Designing a nanobody against a thiamine-binding domain protein

The target is a thiamine-binding protein domain-containing protein, possibly just one domain of it. The site centres on the acidic end of a helix, the loop after it and a strand, with other helices alongside.

Target sequence: MSVLMEIAMFPTDVGESKSKYVAEVLKVIEESGLPYQLTPMATIVEGESVEEVSALIPKMYHALEKMGCGRVYSVAKFDIRPGKSNRLKQKVESVQKHFSS

Starting nanobody: QVQLQESGGGLVQPGGSLRLSCAASGSIDNVYRMGWYRQAPGKQREQVATIYSDGTTYYADSVKGRFTISRDNAKNTVYLQMNSLKPEDTAVYYCNARWKEEPGYFGPSWGQGTQVTVSS

Here is the predicted structure of the unmutated complex.
Amino acid sequence: MSVLMEIAMFPTDVGESKSKYVAEVLKVIEESGLPYQLTPMATIVEGESVEEVSALIPKMYHALEKMGCGRVYSVAKFDIRPGKSNRLKQKVESVQKHFSS
Amino acid sequence: QVQLQESGGGLVQPGGSLRLSCAASGSIDNVYRMGWYRQAPGKQREQVATIYSDGTTYYADSVKGRFTISRDNAKNTVYLQMNSLKPEDTAVYYCNARWKEEPGYFGPSWGQGTQVTVSS
Repeated sequence: MSVLMEIAMFPTDVGESKSKYVAEVLKVIEESGLPYQLTPMATIVEGESVEEVSALIPKMYHALEKMGCGRVYSVAKFDIRPGKSNRLKQKVESVQKHFSS
Repeated sequence: QVQLQESGGGLVQPGGSLRLSCAASGSIDNVYRMGWYRQAPGKQREQVATIYSDGTTYYADSVKGRFTISRDNAKNTVYLQMNSLKPEDTAVYYCNARWKEEPGYFGPSWGQGTQVTVSS
């Protein structure tokens, strides 16, 4: 099973210095050991189950809570494909191939 | 791309010691950290110890003071020295390497796992 979660999570009450908060959120994904793709708008994580990727969400919020964030905005999107694997890398490589030709 | 081969697991009595090894091969130039995760039956996989290219290390609280991660750069091998082992340390131990590929892809490579069993 391939589960892609595209997620953005960041504080709404901290002004211009959002990058340090986003870095702490990314650290949760980094430490999960799951493959991920960093993009300007969001991070896409691939797991083998909905449970595996969803477990990151409370950890991501807790990281921001520890930093004293009073209000957090987040959007998560899911693409769930039973019987598939390694879709994240394959999707990015397919698009890049068309750009470089 | 990055292949990882673990060794050193086994059965040991409480209070004993084991040393795990993980040899990396293949396209290792973009690997910026290596480490160990473990998974006990019915539990989620958890990070145990990690060593970064700059020598910085991380340890889970449950293993601090008992486990030591080290690296032999000449052999592209990471070691986990596990001392004062407890039944709670029983798990499959997985070697992990994290590597970066443009444009902003961060992939893991995983070993096949080695069983560590601590029982009286």

All structures and binding effects here are computed, so experiments might show something different. Residues are numbered sequentially along each chain, not by an antibody scheme. Each step mutates the reference, the best design so far, and a mutation carries forward only if its variant becomes the new reference.

The first step changes Tyr58 to Arg in the nanobody's CDR2 loop and Glu101 to Ile in CDR3, giving a far poorer predicted binder. Tyr58 has no steady contact, while Glu101 forms a salt bridge with target Lys89 that isoleucine cannot make. The variant has no reliable modelled position, so its contacts are unknown.

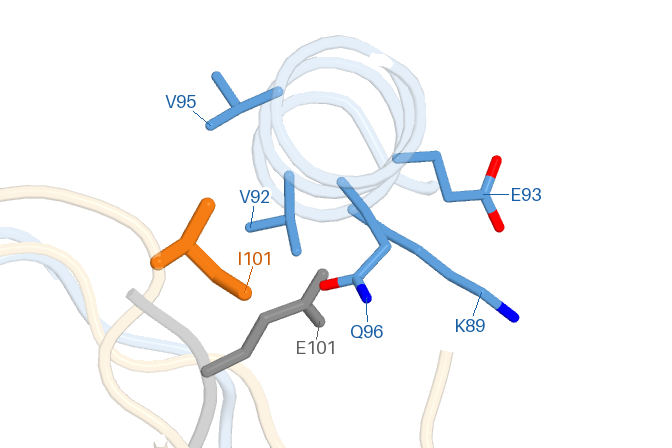
Glu101 to Ile, with the old side chain gray, the new one orange and target residues, including Lys89 and Glu93, blue. These views use one predicted model apiece and draw its polar contacts as dashes; the description keeps to bonds found in a majority of the models.

Pairing Glu101 to Ile with Phe106 to Arg, also in CDR3, is predicted to weaken binding greatly. Phe106 rests against target Tyr36 and Leu38, a hydrophobic patch that probably suits a charge badly, though the lost salt bridge could also matter.

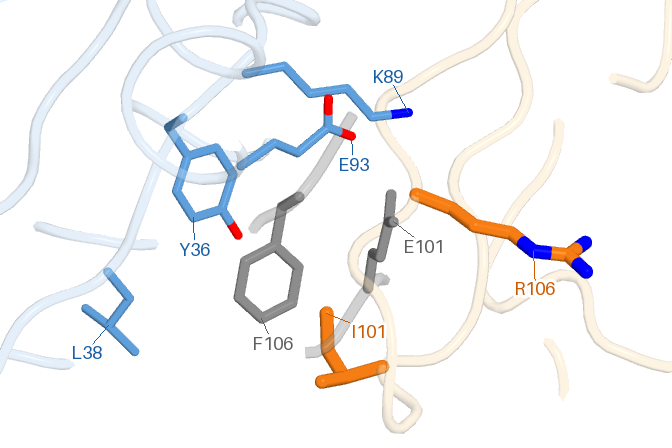
Phe106 to Arg and Glu101 to Ile, overlaid on the reference near target Tyr36, Leu38 and Lys89.

With Trp99 to Tyr and Gly104 to Tyr in CDR3, predicted affinity is lower. Trp99 only grazes target Lys89, whereas the Gly104 backbone hydrogen-bonds to target Gln37 and Leu38. A bulky ring might disturb that backbone, but neither mutation is tested alone.

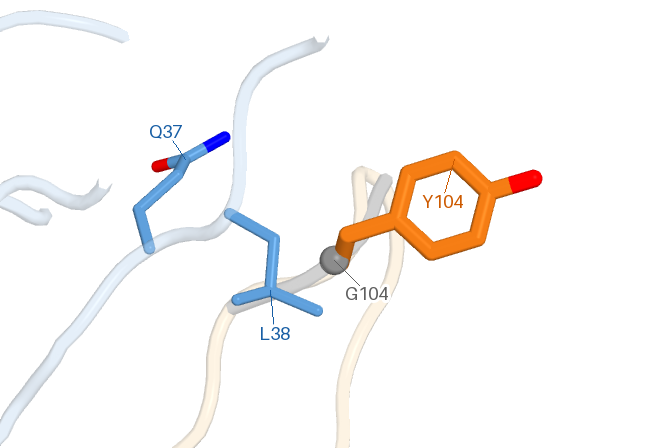
Gly104 to Tyr beside target Gln37 and Leu38.

Next comes Arg33 to Lys in CDR1, and the modelled interaction gets much weaker. Arg33 lies against target Glu30, pairing with its charge and hydrogen-bonding to its backbone. Lysine is also positive, so arginine's reach and branched hydrogen-bonding tip seem to count here.

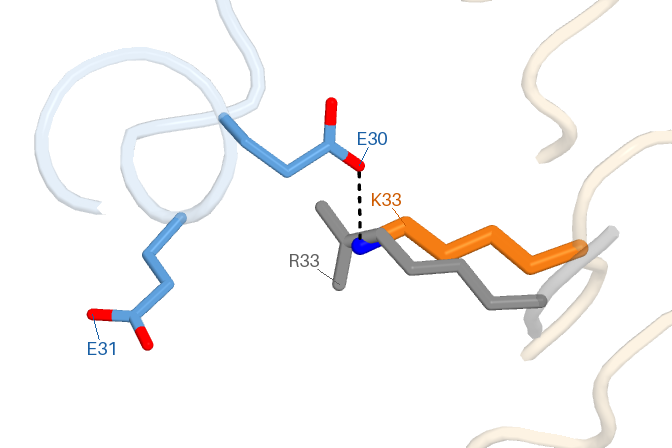
Arg33 to Lys near target Glu30 and Glu31.

Changing Phe106 to Asp and Pro108 to Gly in CDR3 makes a much poorer predicted binder. Pro108 covers the target loop from Gly33 to Pro35, next to the patch under Phe106. Both mutations remove nonpolar surface, and glycine may also loosen CDR3.

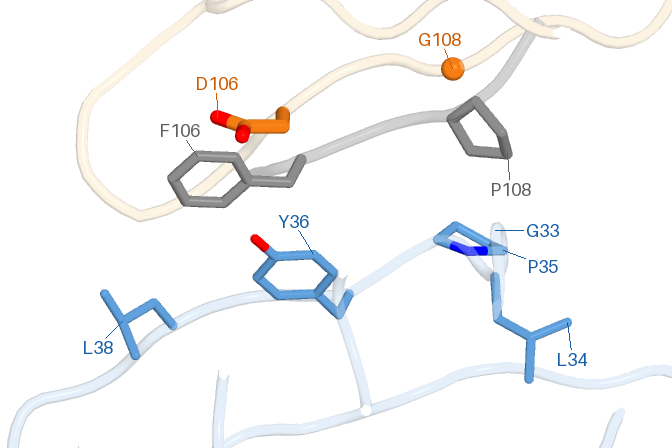
Phe106 to Asp and Pro108 to Gly, overlaid on the reference along target Gly33 to Tyr36 and Leu38.

Arg33 to Tyr with Arg98 to Asn leaves predicted affinity far lower. Arg98, in CDR3, forms a salt bridge with target Glu30, hydrogen-bonds to the backbone of Glu30 and Leu34, and leans on Gly33 and Tyr36. Neutral replacements probably leave the acidic helix end poorly matched.

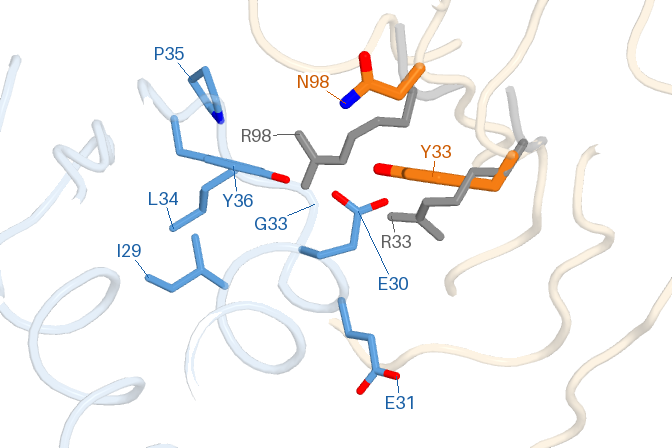
Arg98 to Asn and Arg33 to Tyr, overlaid on the reference around target Glu30, Leu34 and Tyr36.

Tyr32 to Phe in CDR1, together with Pro108 to Ile, is predicted to weaken binding sharply. Phenylalanine lacks the hydroxyl that lets Tyr32 hydrogen-bond to target Glu30, and isoleucine puts a branched side chain by the target loop. Either could be responsible.

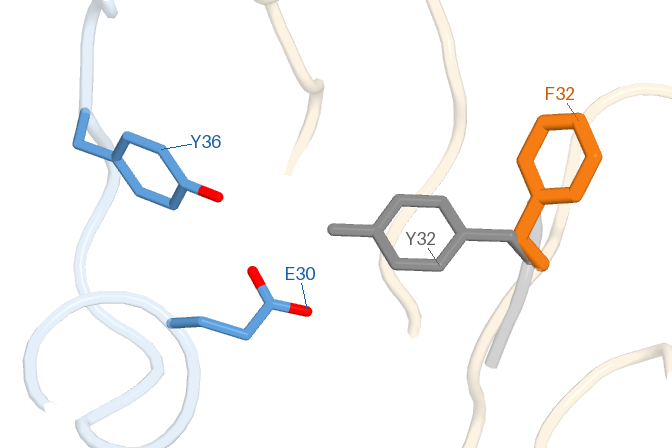
Tyr32 to Phe, overlaid on the reference beside target Glu30 and Tyr36.

After Tyr105 to Trp in CDR3, the modelled interaction gets far weaker. Tyr105 nestles among target Pro35, Leu88 and Lys89. The larger ring may not fit there, although the variant cannot be placed reliably enough to tell.

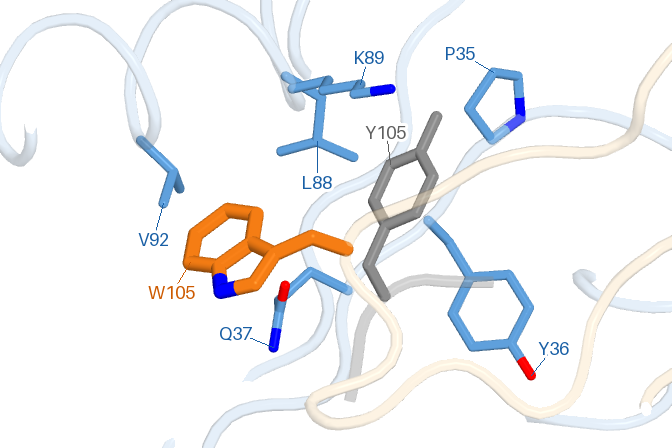
Tyr105 to Trp among target Pro35, Leu88 and Lys89.

Pro103 to Met, again in CDR3, yields a far poorer predicted binder. Pro103 hydrogen-bonds to target Gln37 through its backbone, which methionine could also do, so the contact does not explain the loss. Proline's stiffness may help shape the loop.

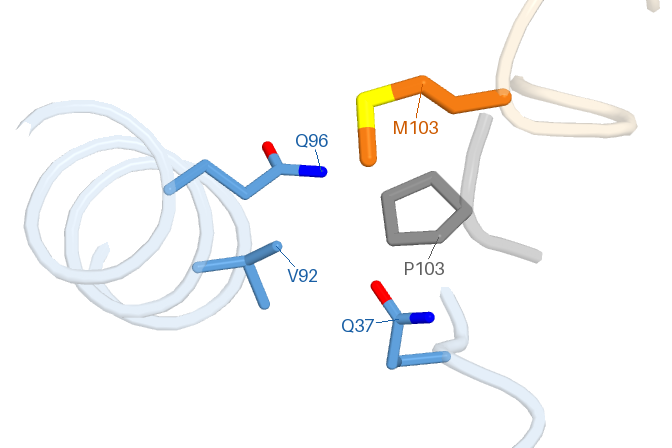
Pro103 to Met, overlaid on the reference near target Gln37, Val92 and Gln96.

With Pro103 to Trp and Pro108 to Tyr, predicted affinity is much lower. Large aromatics replace the compact residues that meet target Gln37 and the Gly33 to Pro35 loop, plausibly crowding the interface while freeing the CDR3 backbone.

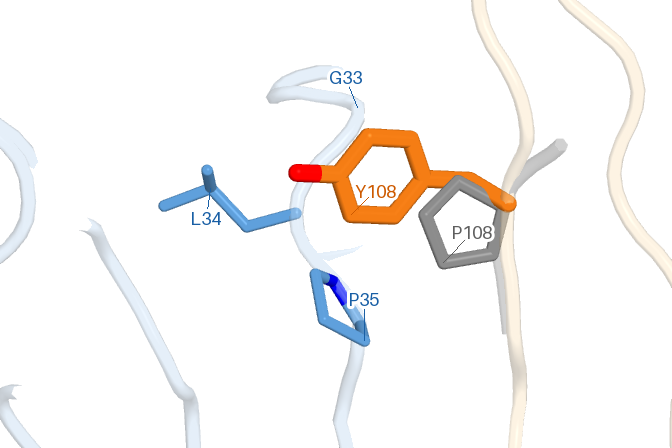
Pro108 to Tyr beside target Gly33, Leu34 and Pro35.

Phe106 to Leu on its own is predicted to weaken binding greatly. Besides covering target Tyr36 and Leu38, Phe106 pairs backbone to backbone with Tyr36. Leucine is also nonpolar, so hydrophobicity alone appears insufficient.

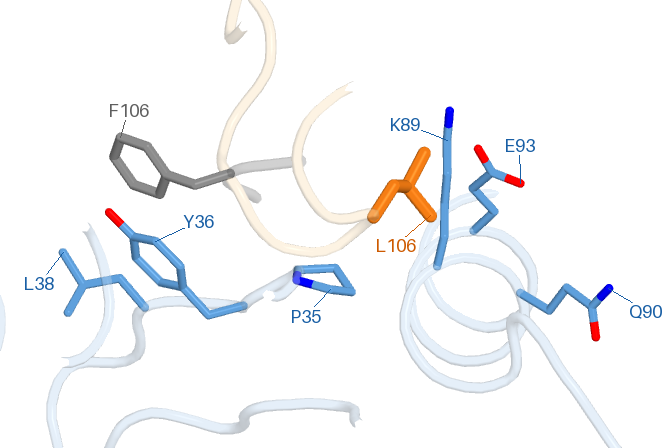
Phe106 to Leu, overlaid on the reference near target Tyr36 and Leu38.

The next step tries Phe106 to Met, and the modelled interaction gets much weaker. Even a flexible nonpolar chain fails to substitute, suggesting that target Tyr36 and Leu38 favor a broad, flat ring.

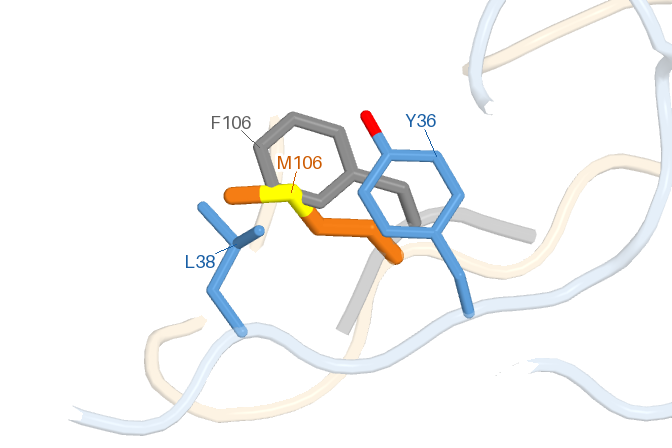
Phe106 to Met beside target Tyr36 and Leu38.

Tyr58 to Arg alone gives a better predicted binder, which becomes the reference. Where tyrosine has no steady partner, arginine forms a salt bridge with target Glu31, and nanobody Gln47 now touches that glutamate too. Nanobody Glu101 no longer sits near the like charge of target Glu93, while Arg33 loses its bond to the target backbone and Pro108 leaves target Leu34. The new charge pair likely explains the gain, and the result points to Glu101 to Ile as the problem in the first step.

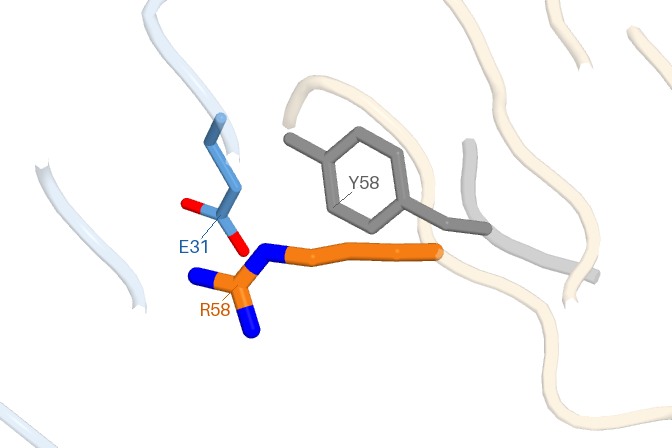
Tyr58 to Arg beside target Glu31.

Adding Gly104 to Tyr and Tyr105 to Met makes predicted affinity far lower. Glycine's backbone bonds to the target strand may be disturbed, and methionine removes the ring lying against target Pro35, Leu88 and Lys89. The two effects cannot be separated.

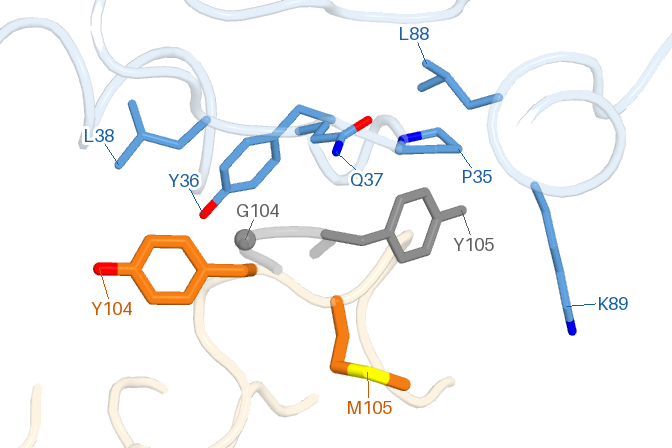
Tyr105 to Met and Gly104 to Tyr near target Pro35, Gln37, Leu38 and Leu88.

Tyr105 to Leu with Phe106 to Arg is predicted to weaken binding severely. Both neighboring rings are gone, and a charge again replaces the side chain covering target Tyr36 and Leu38. Earlier results make position 106 the likelier cause.

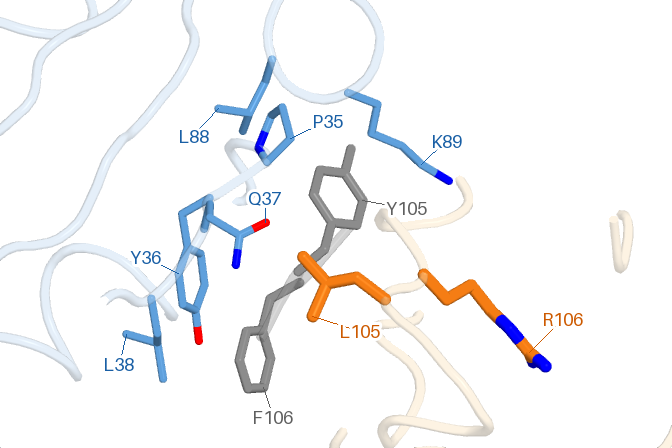
Tyr105 to Leu and Phe106 to Arg, overlaid on the reference near target Tyr36, Leu38 and Leu88.

Combining Tyr32 to Phe with Gly107 to Asp in CDR3 produces a much poorer predicted binder. The hydroxyl facing target Glu30 is removed again. Gly107 only brushes target Pro35, but aspartate could restrict the loop or bring unwelcome charge to a nonpolar spot.

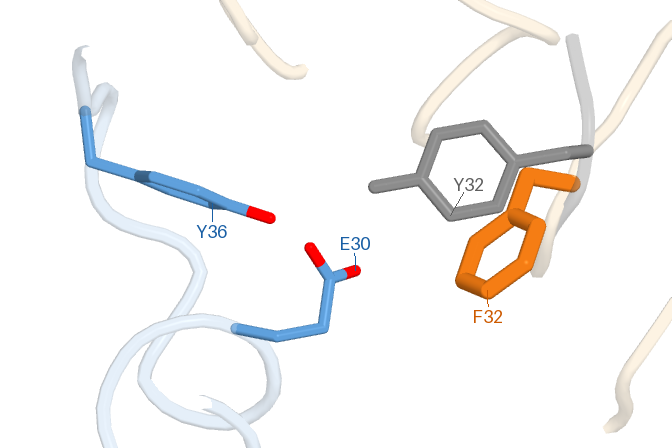
Tyr32 to Phe near target Glu30 and Tyr36.

With Tyr105 to Leu and Pro108 to Ala, the modelled interaction gets stronger, and both mutations join Arg58 in the reference. Leu105 keeps tyrosine's contact with target Leu88 and trades Pro35 and Lys89 for Gln37. Ala108 touches target Leu34 as well as Pro35.

Elsewhere, nanobody Tyr37 settles against target Ser32, and nanobody Asn96 meets target Gly33 and hydrogen-bonds to its backbone. In exchange, the nanobody gives up the Arg33 salt bridge, the Gln47 contact and the Pro103 hydrogen bond. Smaller side chains may let it sit closer to the target loop, but the credit belongs to the pair.

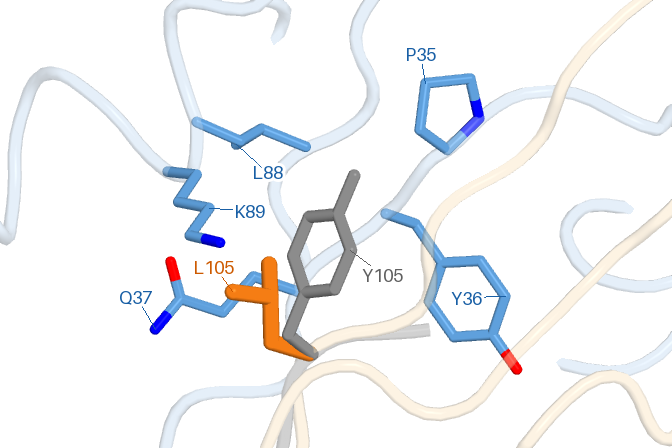
Tyr105 to Leu among target Pro35, Gln37, Leu88 and Lys89.

Predicted affinity is far lower after Tyr32 to Trp and Gly104 to Asn. Trp32 lies against target Glu30 without tyrosine's hydrogen bond. Asn104 keeps the backbone bond to target Leu38 and adds packing there, while nanobody Arg33 regains its salt bridge and hydrogen bond with Glu30. These contacts do not readily explain so large a drop.

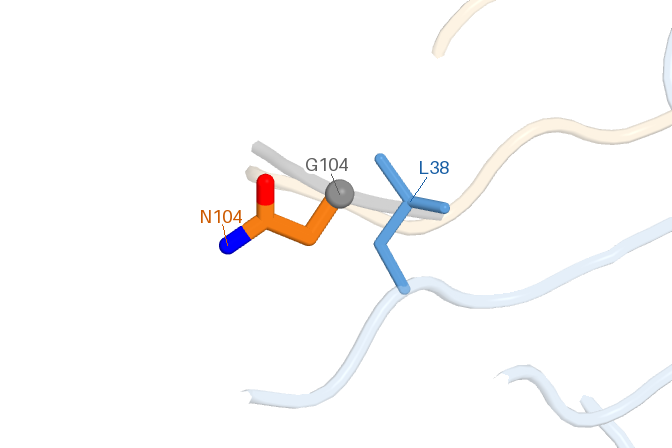
Gly104 to Asn beside target Leu38.

Tyr32 to Lys is predicted to weaken binding. Despite its complementary charge, lysine makes no lasting contact in place of tyrosine's hydrogen bond to target Glu30. Nanobody Arg33 again recovers its bonds to that glutamate, apparently without making up the difference.

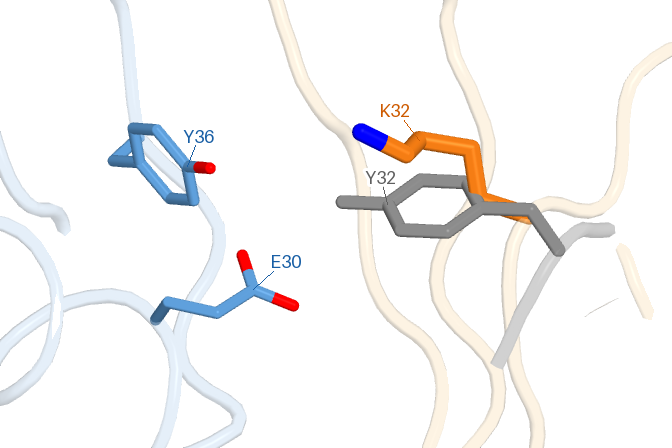
Tyr32 to Lys near target Glu30 and Tyr36.

The best design overall carries Tyr58 to Arg, Tyr105 to Leu and Pro108 to Ala. It is a far better predicted binder than the start, with an interface modelled at moderate confidence.

Final sequence: QVQLQESGGGLVQPGGSLRLSCAASGSIDNVYRMGWYRQAPGKQREQVATIYSDGTTRYADSVKGRFTISRDNAKNTVYLQMNSLKPEDTAVYYCNARWKEEPGLFGASWGQGTQVTVSS

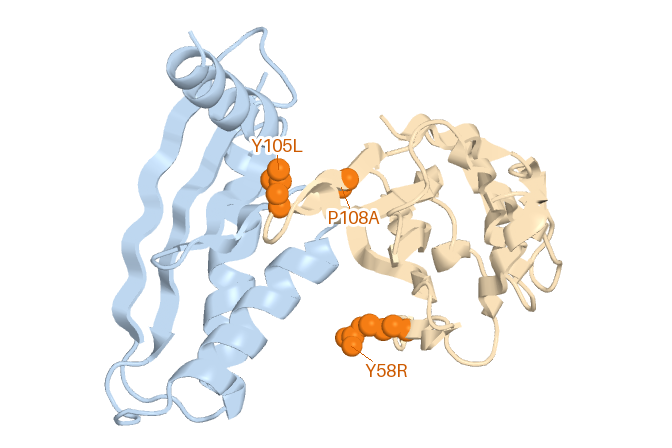
The final complex, with the target pale blue, the nanobody pale orange and the mutated side chains as orange spheres.

At the target's acidic helix end, the predictions favor arginines and well-placed hydrogen-bond donors. Nanobody Arg98, Tyr32 and Tyr52 engage target Glu30, while Arg58 and framework Tyr37 engage target Glu31. Salt bridges from nanobody Glu101 to target Lys89 and from nanobody Arg45 to target Glu52 add support.

Along the target's loop and strand, they favor a closely fitted CDR3: Gly104 and Phe106 for backbone pairing, the Phe106 ring over target Tyr36 and Leu38, and modest nonpolar side chains in the Leu105 and Ala108 pair. They argue against replacing nanobody Tyr32, Glu101, Pro103 or Phe106, and against tryptophan at 105. Extra bulk at 104 or 108 also looks risky, though it is tested only in combinations. Even Arg33 to Lys is costly in the starting design, so matching charge or hydrophobicity appears to be insufficient without matching shape.